The target was the SseB protein N-terminal domain-containing protein from Carbonactinospora thermoautotrophica. Its site was an exposed strand edge, flanked by loops and part of a helix.

Target sequence: MNQQGQRPTPPITPQLLEAARRSPGQNLLRVDPMYDPRKDFPPYAIEGYWRVDERGELIEFVHNEQYRPSPKALGLPAPTDAVDAAMQLAATGHGPHGLVPVVLADATVWTLLTETGGVYLLEDERGLLVSVYTAREHLPPGLDRWGQITVAELIRLVPPECELSLNPWSRVTMRVPARDVAQAHAARHG

Starting minibinder, 65 residues: MLERYVFRFKFTVNGKEIYIRVIVIEYATSLPSDYRKKIRKKGKKYIKIIIFLILLYLEQILRKR

Co-folded model of the target and the binder:
């Protein structure tokens, strides 16, 4: 599907009009709000550009077909923690998916614990999972019996084929195999 | 030592049968008599949390419709 019909033309502000009058016959670049336009940014951070005629008047906005809206552009809430931050970047194409298990390997998460510090797993159509929450803000309502466990301990308890279901009640969620997290942990800690 | 307890449930949701397994992974104690007594009580101990997990999971599925 062409996304141009779902991307309204950016607002024309007095600042934009002033910039156009200073830039006759030029193009005025619009960069994603997560990036500083005075620094290096990837080509997919460019929203598009305004064409300016020889009189300094705006002609049209040309959308960049390769633009990937950042978490900030999408209005995602500020990340609650380093894992959530890595997840938001990965989900929007502004960071590598492979960073998530690396950051997760050193994290402490919320999950349901038994009295002895054991865990509850659920098997769905995709396989075996354990739901974990990277911060208290991501917990579903209702039960207040959540406990904290280091991910290092969690991955020792679960089978290697188990997936960690991260923040399943939040707008940004993902599943990460326990074996990927174990591999990342071993690489960092021997 | 880790012990695994498996609980199996079947639900009908929108005319479709859904089978759910909940696995409880727990640290075991070492004493034989304490161990046997503890195991006999595990089902009653976990059921409230297991039901909560199942309801939470089912609600997630229905929300994503």
């Amino acid at each position: 599907m062409n996304q141009q019909g779902q991307r309204p033309t950016p607002p024309i502000t007095p600042q934009l009009l002033e910039a156009a009058r200073r830039s006759p016959g030029q193009n005025l670049l619009r960069v994603d709000p997560m990036y500083d336009p005075r620094k290096d940014f990837p080509p997919y951070a460019i929203e598009g550009y305004w064409r300016v005629d020889e009189r300094g008047e705006l002609i049209e906005f040309v959308h960049n077909e390769q633009y990937r809206p950042s978490p900030k552009a999408l209005g995602l809430p500020a990340p609650t923690d380093a894992v959530d931050a890595a997840m938001q970047l990965a989900a929007t194409g502004h960071g590598p998916h492979g960073l998530v298990p690396v950051v997760l390997a050193d994290a402490t998460v919320w999950t349901l614990l038994t009295e002895t510090g054991g865990v509850y797993l659920l098997e769905d159509e995709r396989g075996l999972l354990v739901s974990v929450y990277t911060a208290r803000e991501h917990l579903p309502p209702g039960l207040d019996r959540w406990g904290q466990i280091t991910v290092a301990e969690l991955i020792r308890l679960v089978p290697p084929e188990c997936e960690l279901s991260l923040n399943p009640w939040s707008r940004v969620t993902m599943r990460v195999p326990a074996r990927d997290v174990a591999q990342a942990h071993a690489a960092r800690h021997g | 030592m880790l012990e695994r307890y498996v609980f199996r449930f079947k639900f009908t949701v929108n005319g479709k049968e859904i089978y759910i397994r909940v696995i409880v992974i727990e640290y075991a104690t070492s004493l034989p008599s304490d161990y046997r007594k503890k195991i006999r009580k595990k089902g009653k101990k976990y059921i409230k949390i297991i039901i909560f997990l199942i309801l939470l999971y089912l609600e997630q599925i229905l929300r994503k419709r």

Nothing was measured: each complex was a predicted structure, and effects on binding were estimated by scoring its interface. Below, residues numbered above 100 belong to the target and all others to the binder.

Initially, the binder's second strand paired with the target's edge through backbone hydrogen bonds from Arg21, Ile23 and Ile25 to Glu123, Leu121 and Val119. The binder's helix lay across Leu112, Tyr120 and Trp169.

Round 1 combined Arg21Lys, Tyr27Phe and Leu56Pro, and scored below the starting design. Lys21 preserved the salt bridge to Glu123. Phe27, lacking the hydroxyl, lost the hydrogen bond to Glu153, and its contacts with Thr116 also disappeared. In the helix, Pro56 gave up Pro140, while Glu59 and Arg63 left Trp169, plausibly because proline distorts helices.

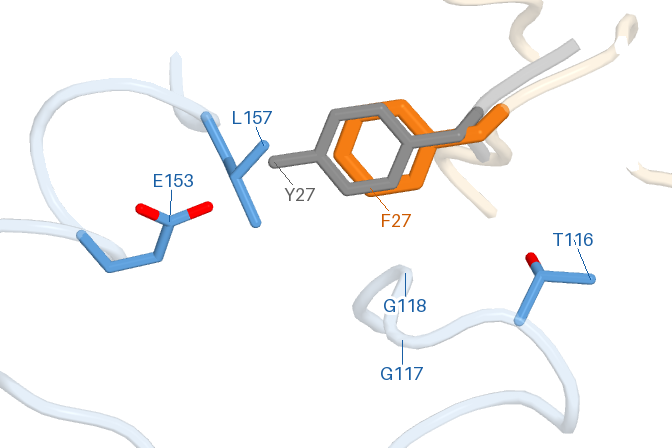
Tyr27Phe near target Thr116, Gly117, Glu153 and Leu157, with the old side chain gray, the new one orange and target residues blue. The close-ups each come from a single predicted structure, whose polar contacts are dashed; some don't hold up in repeat predictions, and the text doesn't count them.

In round 2, Leu2Ile, Glu26Leu and Leu53Tyr were computed to be strongly unfavorable. On the pairing strand, Glu26 had hydrogen-bonded to the target loop's Thr114 and Thr116, which a leucine side chain cannot do. Ile2 still touched Leu157, and Tyr53 added packing on Leu122 and a hydrogen bond to the Ser131 backbone, gains that apparently did not compensate.

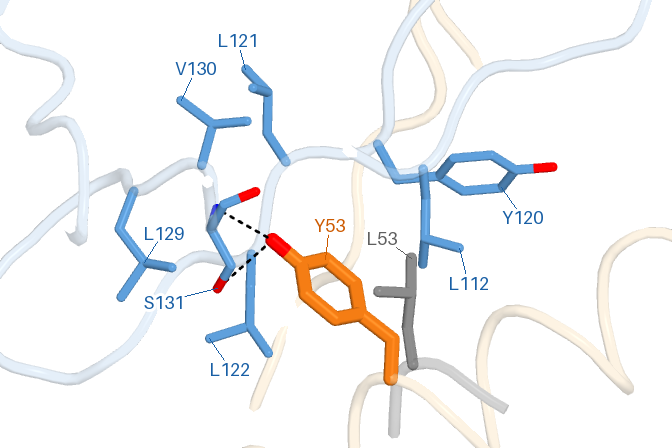
Leu53Tyr among target Leu112, Tyr120, Leu122 and Ser131.

Ile20Met, Glu26Val and Ile49Leu put round 3 below the running best, still the starting design. Met20 stayed on Leu122, but Val26 lost the threonine hydrogen bonds. Leu49 shifted from Leu112 toward Leu143 and Arg145, and its helix neighbor Leu53 lost Tyr120. Either disturbance could have contributed.

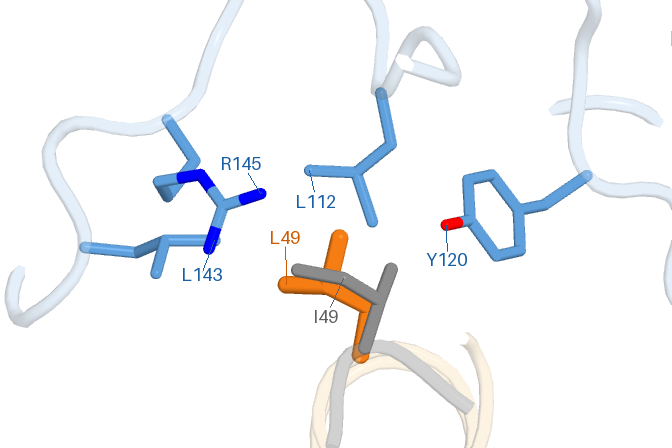
Ile49Leu with target Leu112, Tyr120, Leu143 and Arg145.

Round 4 introduced Glu26Met, Lys38Tyr and Leu56Met, and scored far below the running best. Position 38 had no lasting target contact before or after, and Met56 covered Pro140 and Trp169 as leucine had. Met26 still rested on Thr114 but hydrogen-bonded to neither threonine, making the missing carboxylate the likeliest cause.

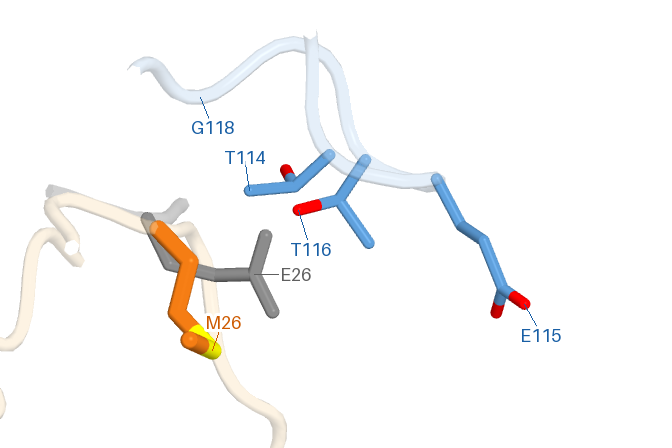
Glu26Met beside target Thr114, Glu115 and Thr116.

With Arg4Tyr, Phe52Lys and Glu59Leu, round 5 scored about level with the running best, which was retained. Position 4 lost only a glancing contact with Pro159, and Leu59 remained on Trp169. Lys52 kept Leu143 but lacked the ring's packing on Leu112 and Trp146, and some packing elsewhere also lapsed. The contacts did not explain why these losses were tolerated.

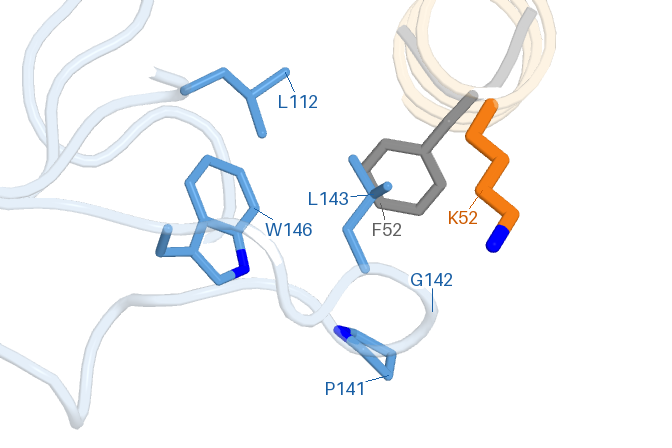
Phe52Lys near target Leu112, Leu143 and Trp146.

The round 6 substitutions, Ile20Ala, Ile23Val and Ile49Tyr, were computed to be unfavorable. Val23 preserved the strand pairing and added packing on Leu121, whereas the short Ala20 hardly reached Leu122. Tyr49 extended to Leu143 and Arg145, and nearby Tyr46 lost Thr114. Reduced hydrophobic cover at position 20 or crowding at 49 may have been responsible.

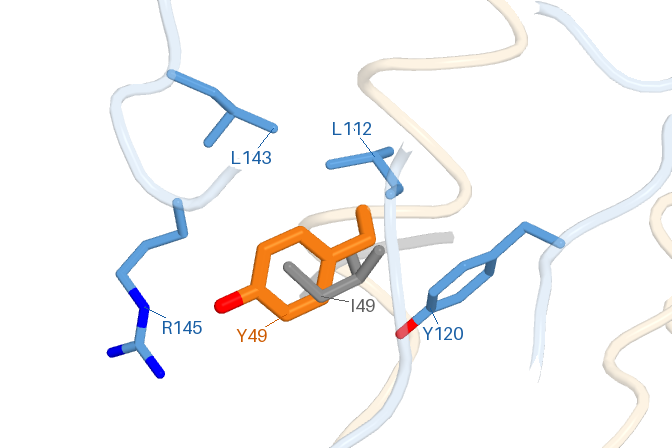
Ile49Tyr with target Leu112, Tyr120, Leu143 and Arg145.

Round 7 made Val22Tyr, Ile50Arg and Arg63Thr, and the design scored far below the running best. Tyr22 only grazed the target strand despite its size. Arg50 lost isoleucine's packing on Tyr120, and Thr63 no longer reached Trp169, suggesting a cost to loosening the helix from these aromatic rings.

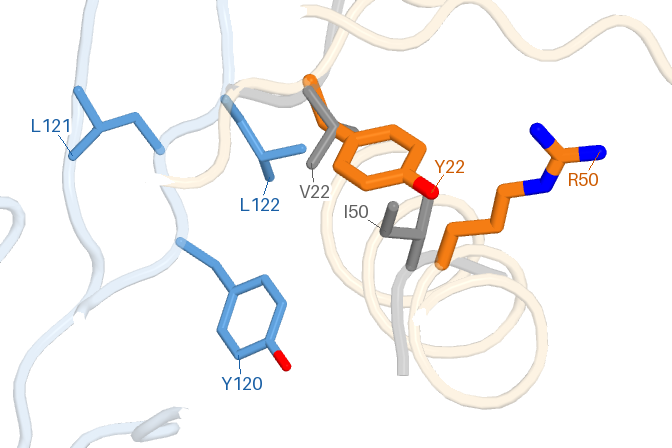
Val22Tyr and Ile50Arg near target Tyr120, Leu121 and Leu122.

Together, Glu26Trp, Lys38Arg, Leu53Met and Tyr57Phe were computed to be strongly unfavorable in round 8. Met53 and Phe57 kept their predecessors' partners, and Arg38 stayed off the interface. Trp26 lost the threonine hydrogen bonds, and adjacent Tyr27 stopped packing against Thr116 and Gly117. The bulky indole seemed poorly matched to this polar loop.

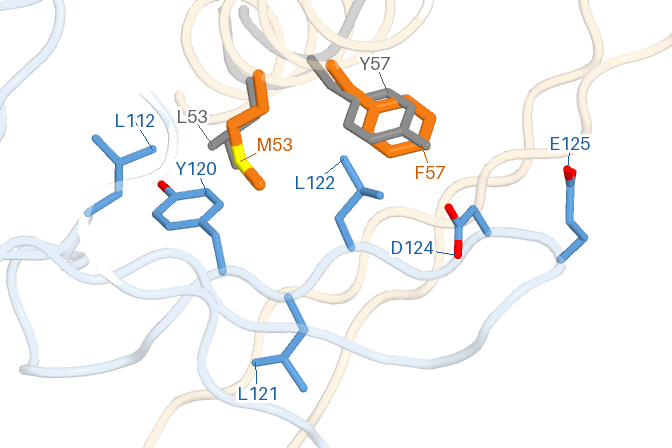
Leu53Met and Tyr57Phe with target Leu112, Tyr120, Leu122 and Asp124.

Round 9 combined Ile25Val, Ile39Leu, Ile54Val and Gln60Asn, and scored above the running best. The smaller Val25, still well suited to a strand, kept its backbone pairing and packed against Val119 as well as Leu121. Asn60 stayed on Trp169 and added a hydrogen bond to the Pro168 backbone. Positions 39 and 54 made no persistent target contact. No substitution could be credited alone, and all four were carried forward.

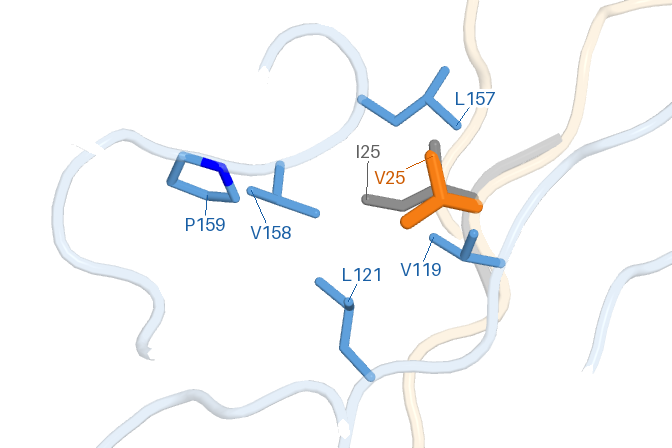
Ile25Val among target Val119, Leu121, Leu157 and Pro159.

In round 10, Tyr19Arg, Ser30Gly and Glu59Leu were computed to be favorable, and all three joined the running best. Position 19 still only brushed Glu123 and Asp124, and loop position 30 remained off the target. Leu59 offered Trp169 a nonpolar partner, which may have helped, although it had also appeared in the neutral round 5. Tyr46 and Arg63 gained hydrogen bonds to the backbones of Glu115 and Pro168, respectively, while Asn60 lost its bond to Pro168 and Ile20 left Leu122. The benefit may therefore have been partly indirect.

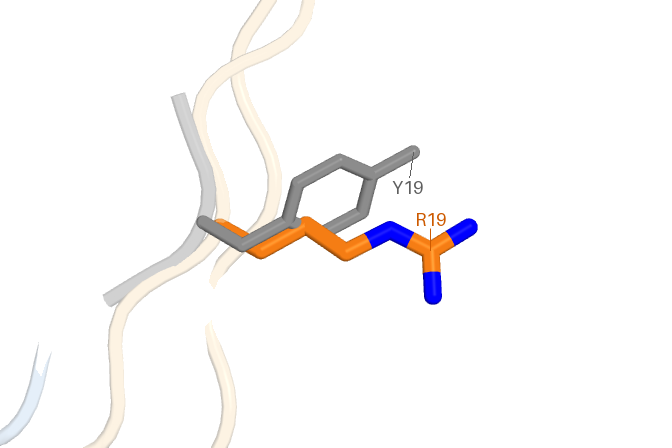
Tyr19Arg, with no target residue close enough to be drawn.

Arg19Gln, Lys45Arg, Tyr46Asp and Ile49Phe left round 11 scoring far below the new running best. Gln19 remained peripheral, and Arg45 kept the salt bridge to Glu115. Asp46 lost nearly everything tyrosine had supplied at Thr114, Glu115 and Tyr120, while Phe49 traded Leu112 and Tyr120 for Leu143 and Arg145. Uncovering Tyr120 was a plausible part of the cost.

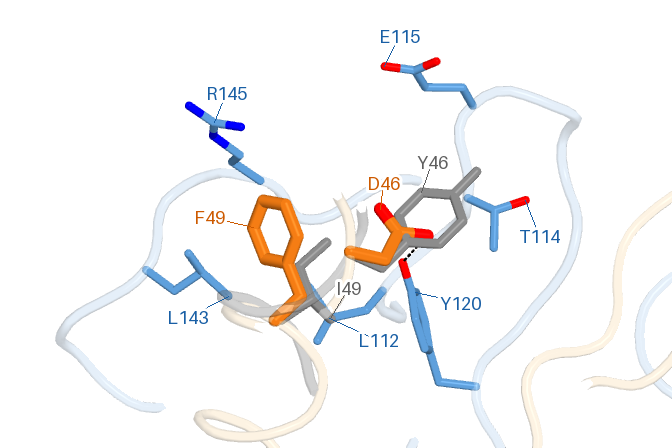
Ile49Phe and Tyr46Asp near target Leu112, Thr114, Tyr120 and Leu143.

Round 12 introduced Arg4Val, Val22Ile, Ile49Phe and Asn60Tyr, a set computed to be unfavorable. This time Phe49 kept Leu112 and Tyr120, while Ile22 gained Leu122 and Tyr60 stayed on Trp169. However, Val4 lost the Pro159 packing that Arg4 had by then acquired, Glu26 stopped packing on Thr116, and Arg63 lost its bond to Pro168. These scattered losses may have outweighed the added hydrophobic contact.

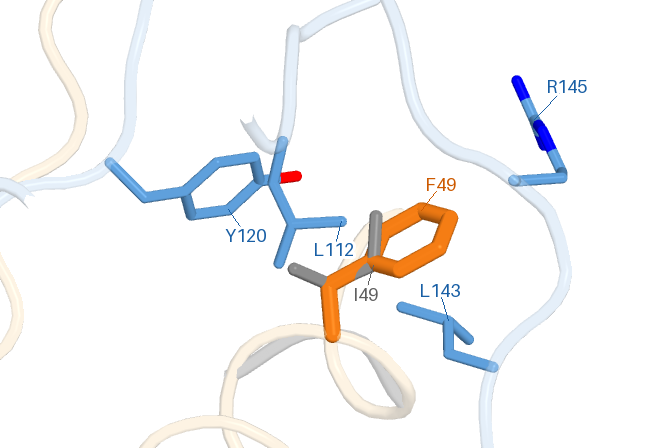
Ile49Phe with target Leu112, Tyr120, Leu143 and Arg145.

With Glu26Met, Tyr46His and Leu59Ser, round 13 scored far below the running best. His46 kept its packing and hydrogen-bonded to Tyr120 instead of the Glu115 backbone, and Ser59 still touched Trp169. Met26 lost the hydrogen bond to Thr114 and the contact with Thr116, which echoed round 4 and again implicated the glutamate.

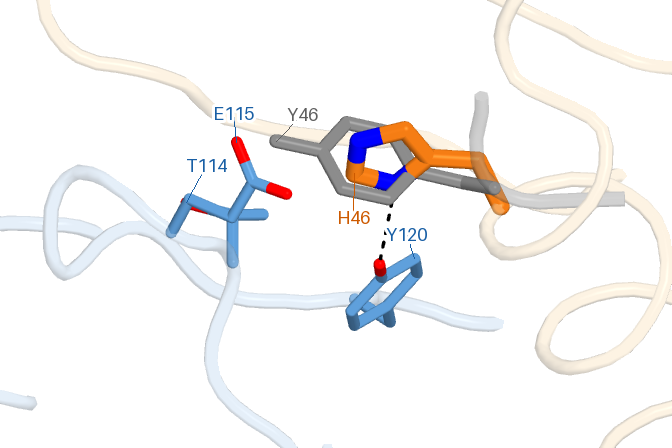
Tyr46His beside target Thr114, Glu115 and Tyr120.

Ile23Arg, Glu26Gln, Phe52His and Leu56Ala, in round 14, were computed to be strongly unfavorable. The binder could not be placed reliably on the target, so no new contacts could be read. The replaced residues had served both the pairing strand and the helix face, but the cause remained uncertain.

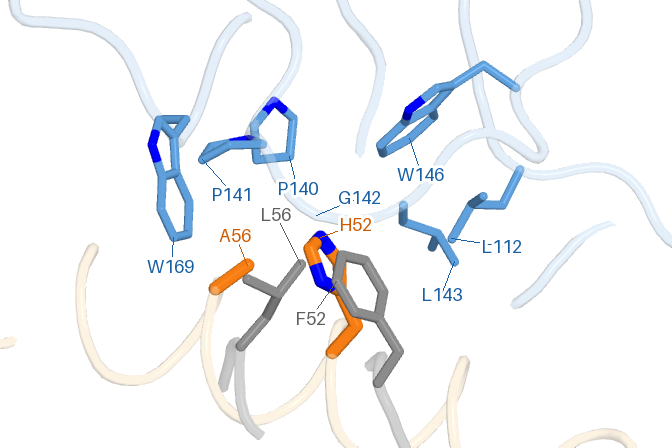
Phe52His and Leu56Ala with target Leu112, Pro140, Leu143, Trp146 and Trp169.

Round 15 made Arg21Tyr, Val25Leu, Glu26Gln and Tyr57His, and scored below the running best. Leu25 and His57 retained the earlier contacts, while Tyr21 kept its backbone pairing but lost the salt bridge to Glu123. Gln26, although polar and similar in size to glutamate, made no hydrogen bond to Thr114, and Tyr46 also let go of that loop. Charge may thus have mattered at position 21, position 26 or both.

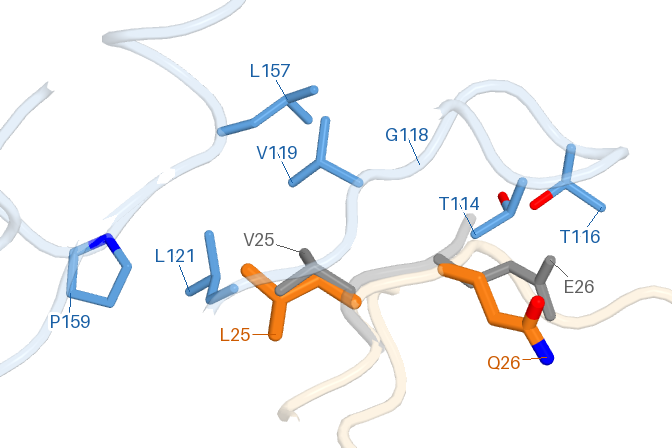
Val25Leu and Glu26Gln near target Thr114, Thr116, Val119 and Leu121.

The overall best was the round 10 design, carrying Tyr19Arg, Ile25Val, Ser30Gly, Ile39Leu, Ile54Val, Glu59Leu and Gln60Asn. It scored far above the start, and its interface was predicted with confidence.

Final sequence: MLERYVFRFKFTVNGKEIRIRVIVVEYATGLPSDYRKKLRKKGKKYIKIIIFLVLLYLLNILRKR

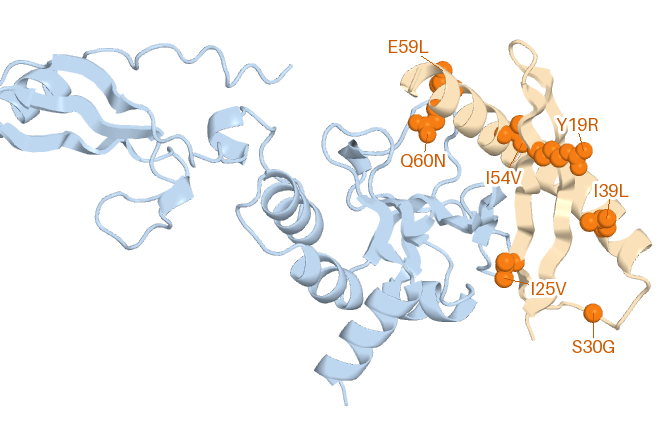
The whole final complex, with the target pale blue, the binder pale orange and side chains that differ from the start as orange spheres.

Against this target, the predictions favored a binder strand paired along Val119, Leu121 and Glu123, with a positive side chain at position 21 for Glu123, a compact valine at 25 and a tyrosine at 27 reaching Glu153. The most consistent preference was for glutamate at 26, facing Thr114 and Thr116. Every design replacing it scored lower, although it was never changed alone.

On the helix, they favored Tyr46, Ile49 and Leu53 over the patch formed by Leu112 and Tyr120, Lys45 beside Glu115, and Leu56, Leu59, Asn60 and Arg63 around Trp169. Since substitutions always came in groups, the things to avoid were also inferences: an uncharged residue at 26, side chains at 49 that strayed toward Leu143 and Arg145, charges at 46 or 50 beside Tyr120, and proline within the contacting helix.